# Side-chain changes in a minibinder against an Orientia tsutsugamushi integrase-domain protein

A tryptophan, set in a helix and flanked at the surface by tyrosines and small alanines, marks the binding site on this target, a phage integrase central domain-containing protein from Orientia tsutsugamushi. The binder is a helical protein of 92 residues. All structures and binding effects described here are computational predictions, with no experimental measurement behind them.

Target sequence: MRNRIKERERKANDITFKELCYKYIEEYAKIYTINWQKDAARIYNYGKLLFLKKIREIKRNDIEQIFNDISQDGKYATANQFLVTLSSIFNKAIKWELIDRNPTLRIDINTKCKQEKDV

Starting binder: QEKPEKPFSYLFLKLLELVSEYVDNIDDEKIREALRKFVEENRVTREQIRELSKAIKELARNSDDDDDPKRIKIYALVADLLRDIAEEKEEQ

Predicted starting complex, target first:
Amino acid sequence: MRNRIKERERKANDITFKELCYKYIEEYAKIYTINWQKDAARIYNYGKLLFLKKIREIKRNDIEQIFNDISQDGKYATANQFLVTLSSIFNKAIKWELIDRNPTLRIDINTKCKQEKDV
Amino acid sequence: QEKPEKPFSYLFLKLLELVSEYVDNIDDEKIREALRKFVEENRVTREQIRELSKAIKELARNSDDDDDPKRIKIYALVADLLRDIAEEKEEQ
Repeated sequence: MRNRIKERERKANDITFKELCYKYIEEYAKIYTINWQKDAARIYNYGKLLFLKKIREIKRNDIEQIFNDISQDGKYATANQFLVTLSSIFNKAIKWELIDRNPTLRIDINTKCKQEKDV
Repeated sequence: QEKPEKPFSYLFLKLLELVSEYVDNIDDEKIREALRKFVEENRVTREQIRELSKAIKELARNSDDDDDPKRIKIYALVADLLRDIAEEKEEQ
């Protein structure tokens, strides 16, 4: 009985990553950040594989694969910035009570990735 | 009263999608036609066209070190073309 009501409420709040990005840009980034346009471009350029996924279905591995692909192209700063942008987006999703956990947690950024490679 | 159907964030992301189609083969006339079609199909108002132009111009100005020069060029071009389109609608 109460589960049916909660399921309807959960379905009503179960949004896609693309919809979350629209909300993030409209309700947060445009208002409080200087370079929200870069966030939008970064989301589109690298995050569109996630667009149709429901945000509750996005796992760390989904994000980590994208991060690793950008890093393999040698774009280490871009890969790091992508993670920072996604982490900010999912933290807002937590604040908005759309998800419980940020799926970017424990993905290490490229601080000295060239030191690990023999270049 | 015109009926803007989509929020600005939606229109901007769609614009970036359009821009990405031309980044490897920048052609002013094809991009202008694509932008007019984009404005018409999404019922983008003149005010929204100006806001889109302003936003993508800012993207061109605030590009980071990893950005492809072709992306910077197409962002600036699209900003100018959108301004032209907004002025065309004003003259009509």

Binder helix 1 lays F8, F12, L13 and L16 across a target surface that includes Y22, I25, W36, A40 and Y44. Helix 3 and the following loop meet a more polar region around target N35, Q37, K38 and T78. Each step alters the binder and is compared with the best design so far.

## Step 1: Y10W, E58R and L59M

Together, Y10W, E58R and L59M leave predicted affinity about the same. W10 rests on target Y22, as the tyrosine did. R58 forms a hydrogen bond with target Q37, where glutamate only packed, but M59 merely grazes target Q37 and A41 and gives up leucine's contact with K38. The polar gain and the looser packing may offset each other. The starting design is retained.

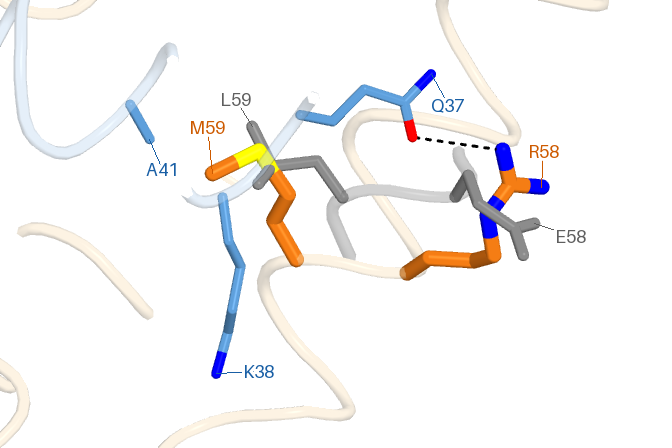
L59M and E58R beside target Q37, K38 and A41, with old side chains in gray, new ones in orange and target residues in blue. Each close-up shows one of several predicted models, with close polar atoms joined by dashes; the discussion ignores those that don't recur across predictions.

## Step 2: F8L, Y10A and L16F

The combination of F8L, Y10A and L16F is computed to be unfavorable and is dropped. No reliable binding pose emerges, so only the earlier contacts are known: F8 on target K30 and W36, Y10 on Y22, and L16 on A40, A41 and Y44. Removing two rings and adding another could leave gaps in some places and crowding elsewhere, but the effects cannot be separated.

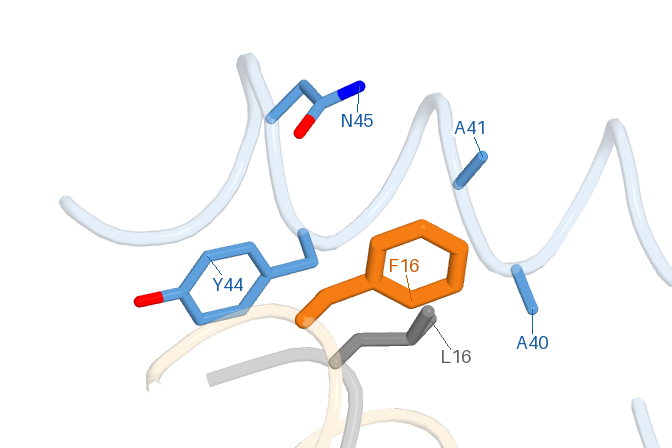
L16F with target A40, A41, Y44 and N45.

## Step 3: L16M

With L16M alone, predicted affinity decreases, and the model cannot place the binder with confidence. Methionine is hydrophobic like leucine, but longer, unbranched and more flexible. The shallow surface of target A40, A41 and Y44 appears to need a compact shape as well as nonpolar character. L16 stays.

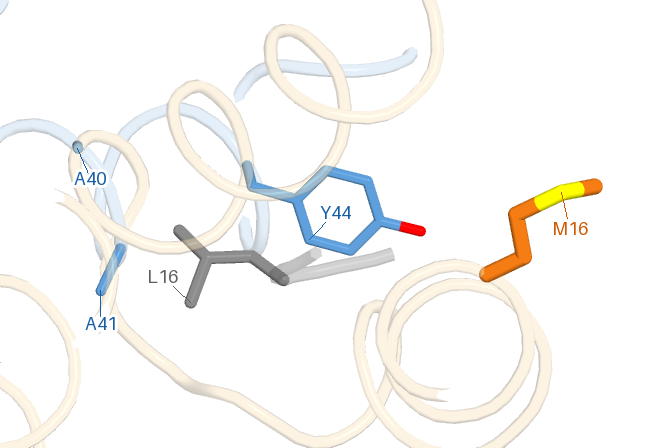
L16M laid onto the earlier design's pose, near target A40, A41 and Y44.

## Step 4: L13F

L13F increases predicted affinity by a large margin. The leucine in helix 1 touched target Y22, I25 and A40. Phenylalanine keeps these partners and also reaches C21, I43 and Y44, which suggests that its ring fills a hydrophobic pocket that leucine left partly empty. Binder S20 and R71 also gain packing against target Y44 and N45, respectively. This variant becomes the best design so far.

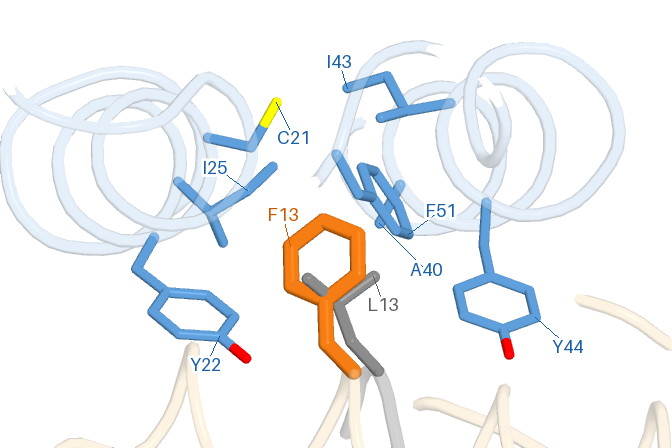
L13F among target C21, Y22, I25, A40, I43, Y44 and F51.

## Step 5: P4Y, E17D and N62D

Predicted affinity decreases when P4Y, E17D and N62D are combined. Loop position 4 has no persistent target contact before or after. D17 adds a hydrogen bond to target Y44, and D62 adds packing against K38. However, binder F13, L16 and S20 lose contact with target I43, A40 and Y44, respectively. Poorer seating of helix 1 may outweigh the additions, and the set is discarded.

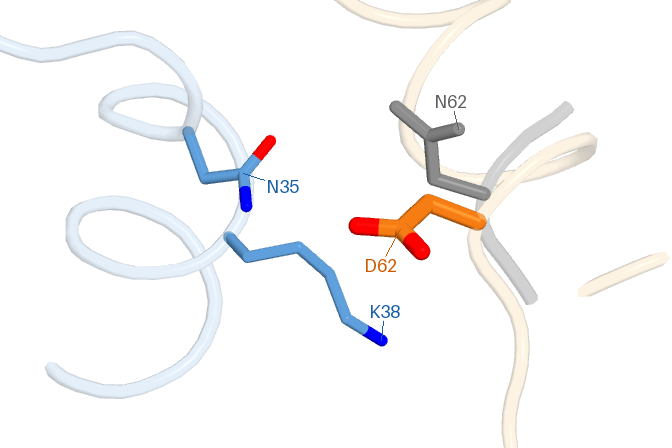
N62D next to target N35 and K38.

## Step 6: P4Y

On its own, P4Y makes no appreciable difference to predicted affinity. Neither proline nor tyrosine engages the target steadily from this loop near the N-terminus. The decrease in step 5 therefore more likely comes from E17D, N62D or both. The change is not adopted at this step.

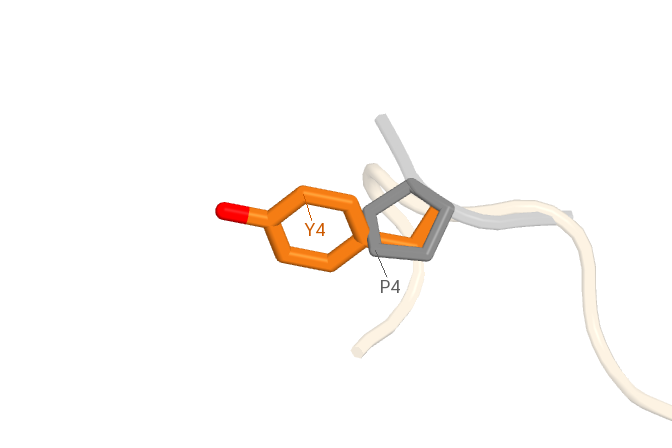
P4Y, with the old binder laid onto the new pose and no target residue close enough to draw.

## Step 7: F13Y, E17D and A55H

F13Y, E17D and A55H are together computed to be strongly unfavorable. The resulting pose is too uncertain to read. The changes add a hydroxyl to the ring in the hydrophobic pocket, shorten the side chain lying on target Y44, and put a bulky histidine where a methyl group met target W36. Any of these could disturb the fit, and none is kept.

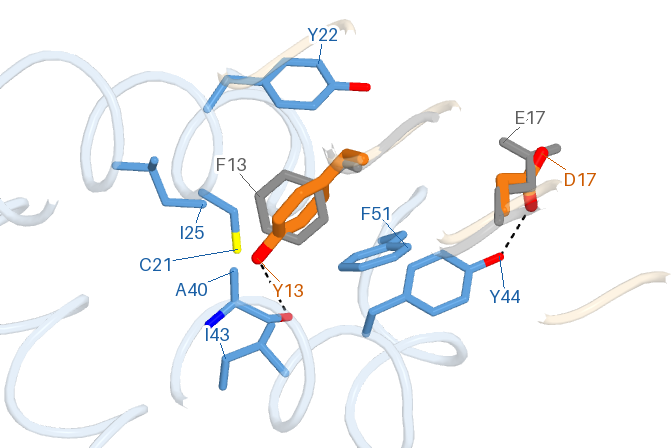
F13Y and E17D with target C21, Y22, I25, A40, I43, Y44 and F51.

## Step 8: S20Y, A55Q and D66V

A large decrease in predicted affinity follows S20Y, A55Q and D66V, and no dependable pose is found. Previously, S20 touched target Y44 and hydrogen-bonded to K48, while A55 sat against W36. Larger side chains may not fit in either place. Loop residue D66 hydrogen-bonded to both the side chain and backbone of target T78, which a valine side chain cannot do. The variant is set aside with no single cause identified.

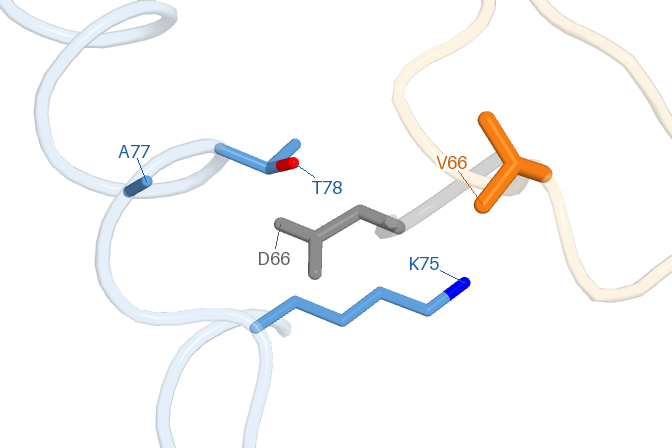
D66V laid onto the earlier design's pose, near target K75, A77 and T78.

## Step 9: F12G, D64L and Y75H

With F12G, D64L and Y75H, predicted affinity decreases sharply. The complex has no well-defined arrangement. Glycine removes the ring that covered target W36, Q37 and A40 and tends to destabilize helices, while leucine cannot preserve the salt bridge from D64 to target K38. Binder Y75, in helix 4, only brushed target A41 and N45, so the other two changes are the likelier causes. All three are discarded.

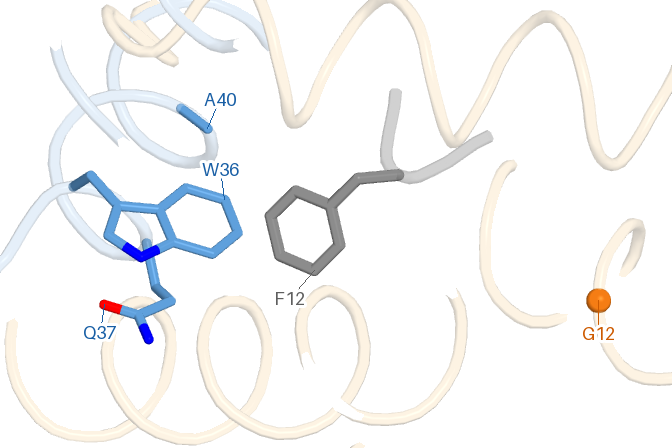
F12G laid onto the earlier design's pose, near target W36, Q37 and A40.

## Step 10: R36L

Predicted affinity is essentially unchanged by R36L. This position in binder helix 2 makes no lasting target contact as either arginine or leucine. Binder S20 and R71 lose their packing on target Y44 and N45 without evident cost, suggesting that those contacts are minor. The L13F design remains the best so far.

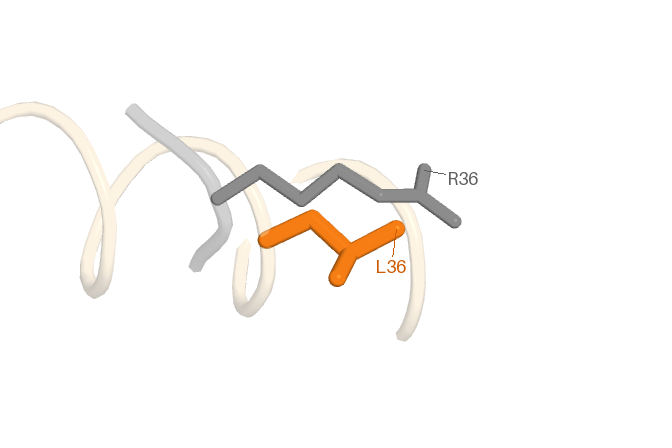
R36L, with no target residue close enough to draw.

## Step 11: F8Y, F13L and L16E

The changes F8Y, F13L and L16E are computed to be highly unfavorable as a group. No trustworthy pose remains. F13L undoes the gain of step 4, but the starting design docked with leucine there, so more is probably involved. L16E brings a charge to the largely nonpolar surface of target A40 and Y44, and F8Y adds a hydroxyl near K30 and W36. The set is not carried forward.

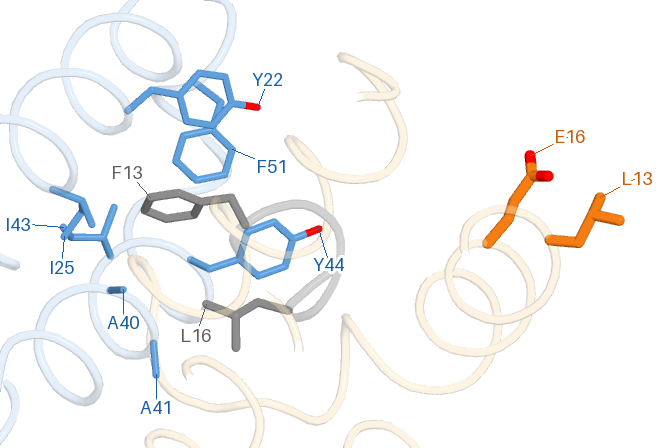
F13L and L16E laid onto the earlier design's pose, with target Y22, I25, A40, A41, I43, Y44 and F51.

## Step 12: P4Y, S9A and E58K

Predicted affinity increases with P4Y, S9A and E58K. A9 gives up serine's side-chain hydrogen bonds to target Y22 and E26, but retains packing on Y22, I25 and E26 and the backbone bond to E26. Alanine may suit this tight, helical position better. K58 stays on target Q37 and gains a hydrogen bond to the I34 backbone, and binder N62 bonds to target N35.

Y4 still lacks a steady contact and was neutral alone, so S9A, E58K or both probably account for the increase. All three changes are carried forward.

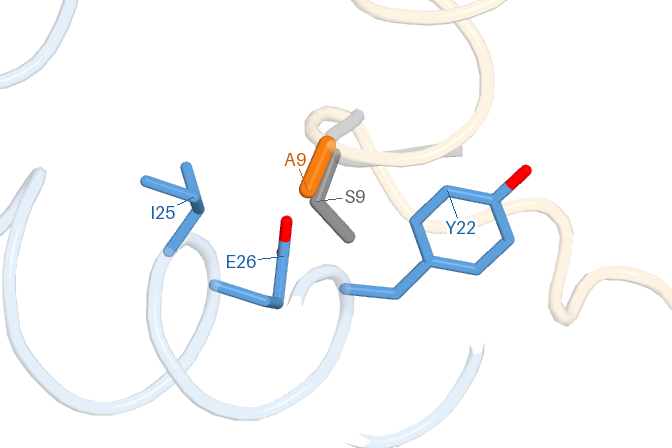
S9A against target Y22, I25 and E26.

## Step 13: F13Y

F13Y by itself is computed to be unfavorable. Tyrosine remains in the pocket and forms a hydrogen bond with the backbone of target A40, but loses phenylalanine's contacts with C21 and I43. Binder A9 and L16 also come away from target E26 and A40, respectively. The new bond apparently does not repay the cost of burying a hydroxyl and disturbing the packing. F13 is retained.

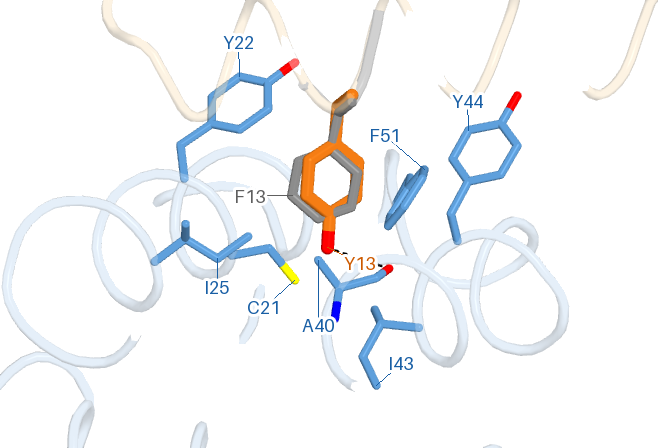
F13Y within the group of target C21, Y22, I25, A40, I43, Y44 and F51.

## Step 14: F13M, E17I and D67H

Combining F13M, E17I and D67H produces a steep decrease in predicted affinity. The binder's position becomes uncertain. A flexible methionine replaces the pocket-filling ring, a β-branched isoleucine replaces the glutamate on target Y44, and histidine removes the negative charge that paired with target K38. Their individual shares are unknown, and the best design so far stands.

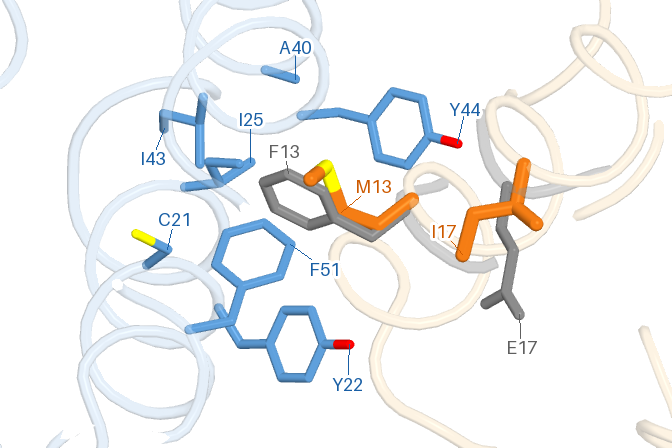
F13M and E17I with target C21, Y22, I25, A40, I43, Y44 and F51.

## Step 15: P7A, A9F and E17S

For P7A, A9F and E17S, predicted affinity decreases greatly. A7 loses proline's contact with target E26, and S17 adds a hydrogen bond to Y44. F9 newly reaches target C21, while binder F13 loses C21 and I25 and binder F12 loses Q37. The added ring may compete with F13 for the same space, although A9F is not tested alone. These changes are dropped.

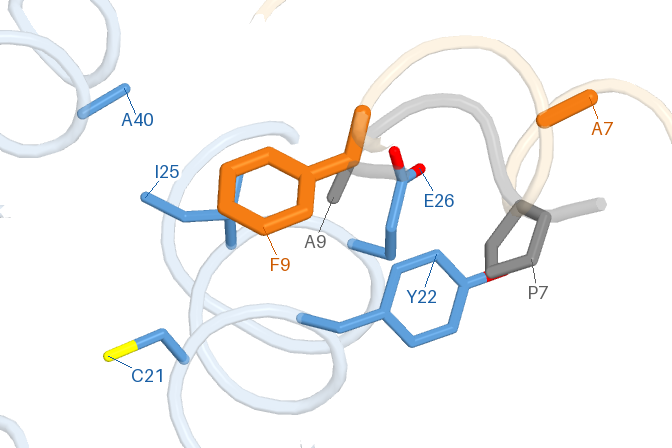
A9F and P7A near target C21, Y22, I25, E26 and A40.

## Step 16: E2S, K6G and N62D

Taken together, E2S, K6G and N62D are computed to be favorable. Positions 2 and 6, in the N-terminal loop, previously had no steady target contact. S2 now packs against and hydrogen-bonds to target E19, which glutamate would tend to repel, and G6 lightly touches Y22 and E26. D62 trades a hydrogen bond to target N35 for packing on the positively charged K38, while binder K58 gains a bond to N35.

Because N62D also appears in the unfavorable set of step 5, its own effect remains unresolved. All three changes are kept.

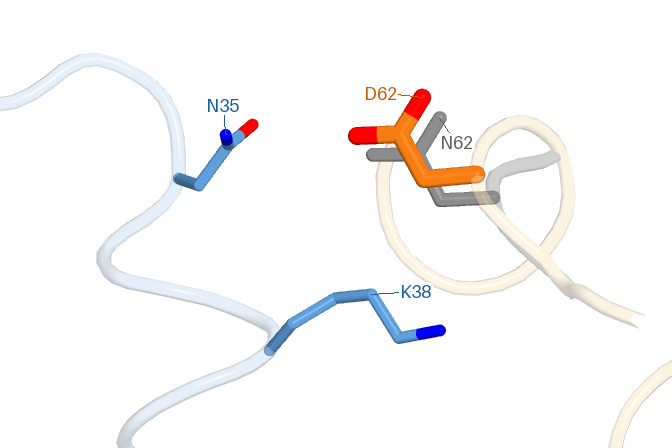
N62D alongside target N35 and K38.

## The final design

The best design overall carries E2S, P4Y, K6G, S9A, L13F, E58K and N62D. Its predicted affinity is far higher than that of the starting binder, and its interface is modelled with confidence. Y4 now hydrogen-bonds to target N13 and lies against I15, E19 and K23, though binder E5 sits near the like charge of target E19.

Final binder: QSKYEGPFAYLFFKLLELVSEYVDNIDDEKIREALRKFVEENRVTREQIRELSKAIKKLARDSDDDDDPKRIKIYALVADLLRDIAEEKEEQ

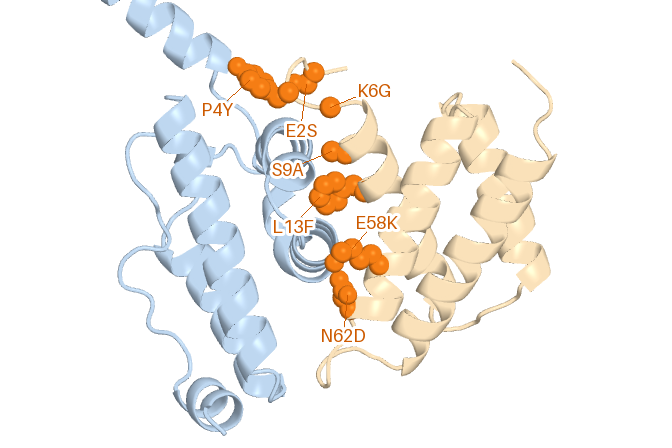
The final complex, with the target in pale blue, the binder in pale orange and side chains that differ from the start as orange spheres.

## What the target favors

The predictions favor a closely fitted hydrophobic face on binder helix 1. Single changes give the clearest guidance: phenylalanine is preferred to leucine or tyrosine at position 13, in the pocket around target I25, A40 and I43, and leucine is preferred to methionine at position 16.

Grouped changes support, less firmly, keeping F8 and F12 against target W36, small side chains at binder positions 9 and 55, and E17 on target Y44. At the polar edge, the favored design places K58 by target I34 and N35, D64 and D67 by K38, and D66 by T78, with S2 beside target E19.

The predictions argue against adding polar groups to the hydrophobic center, crowding F13 with another ring, or removing the loop aspartates. An extra hydrogen bond is a poor trade when the central packing loosens to accommodate it.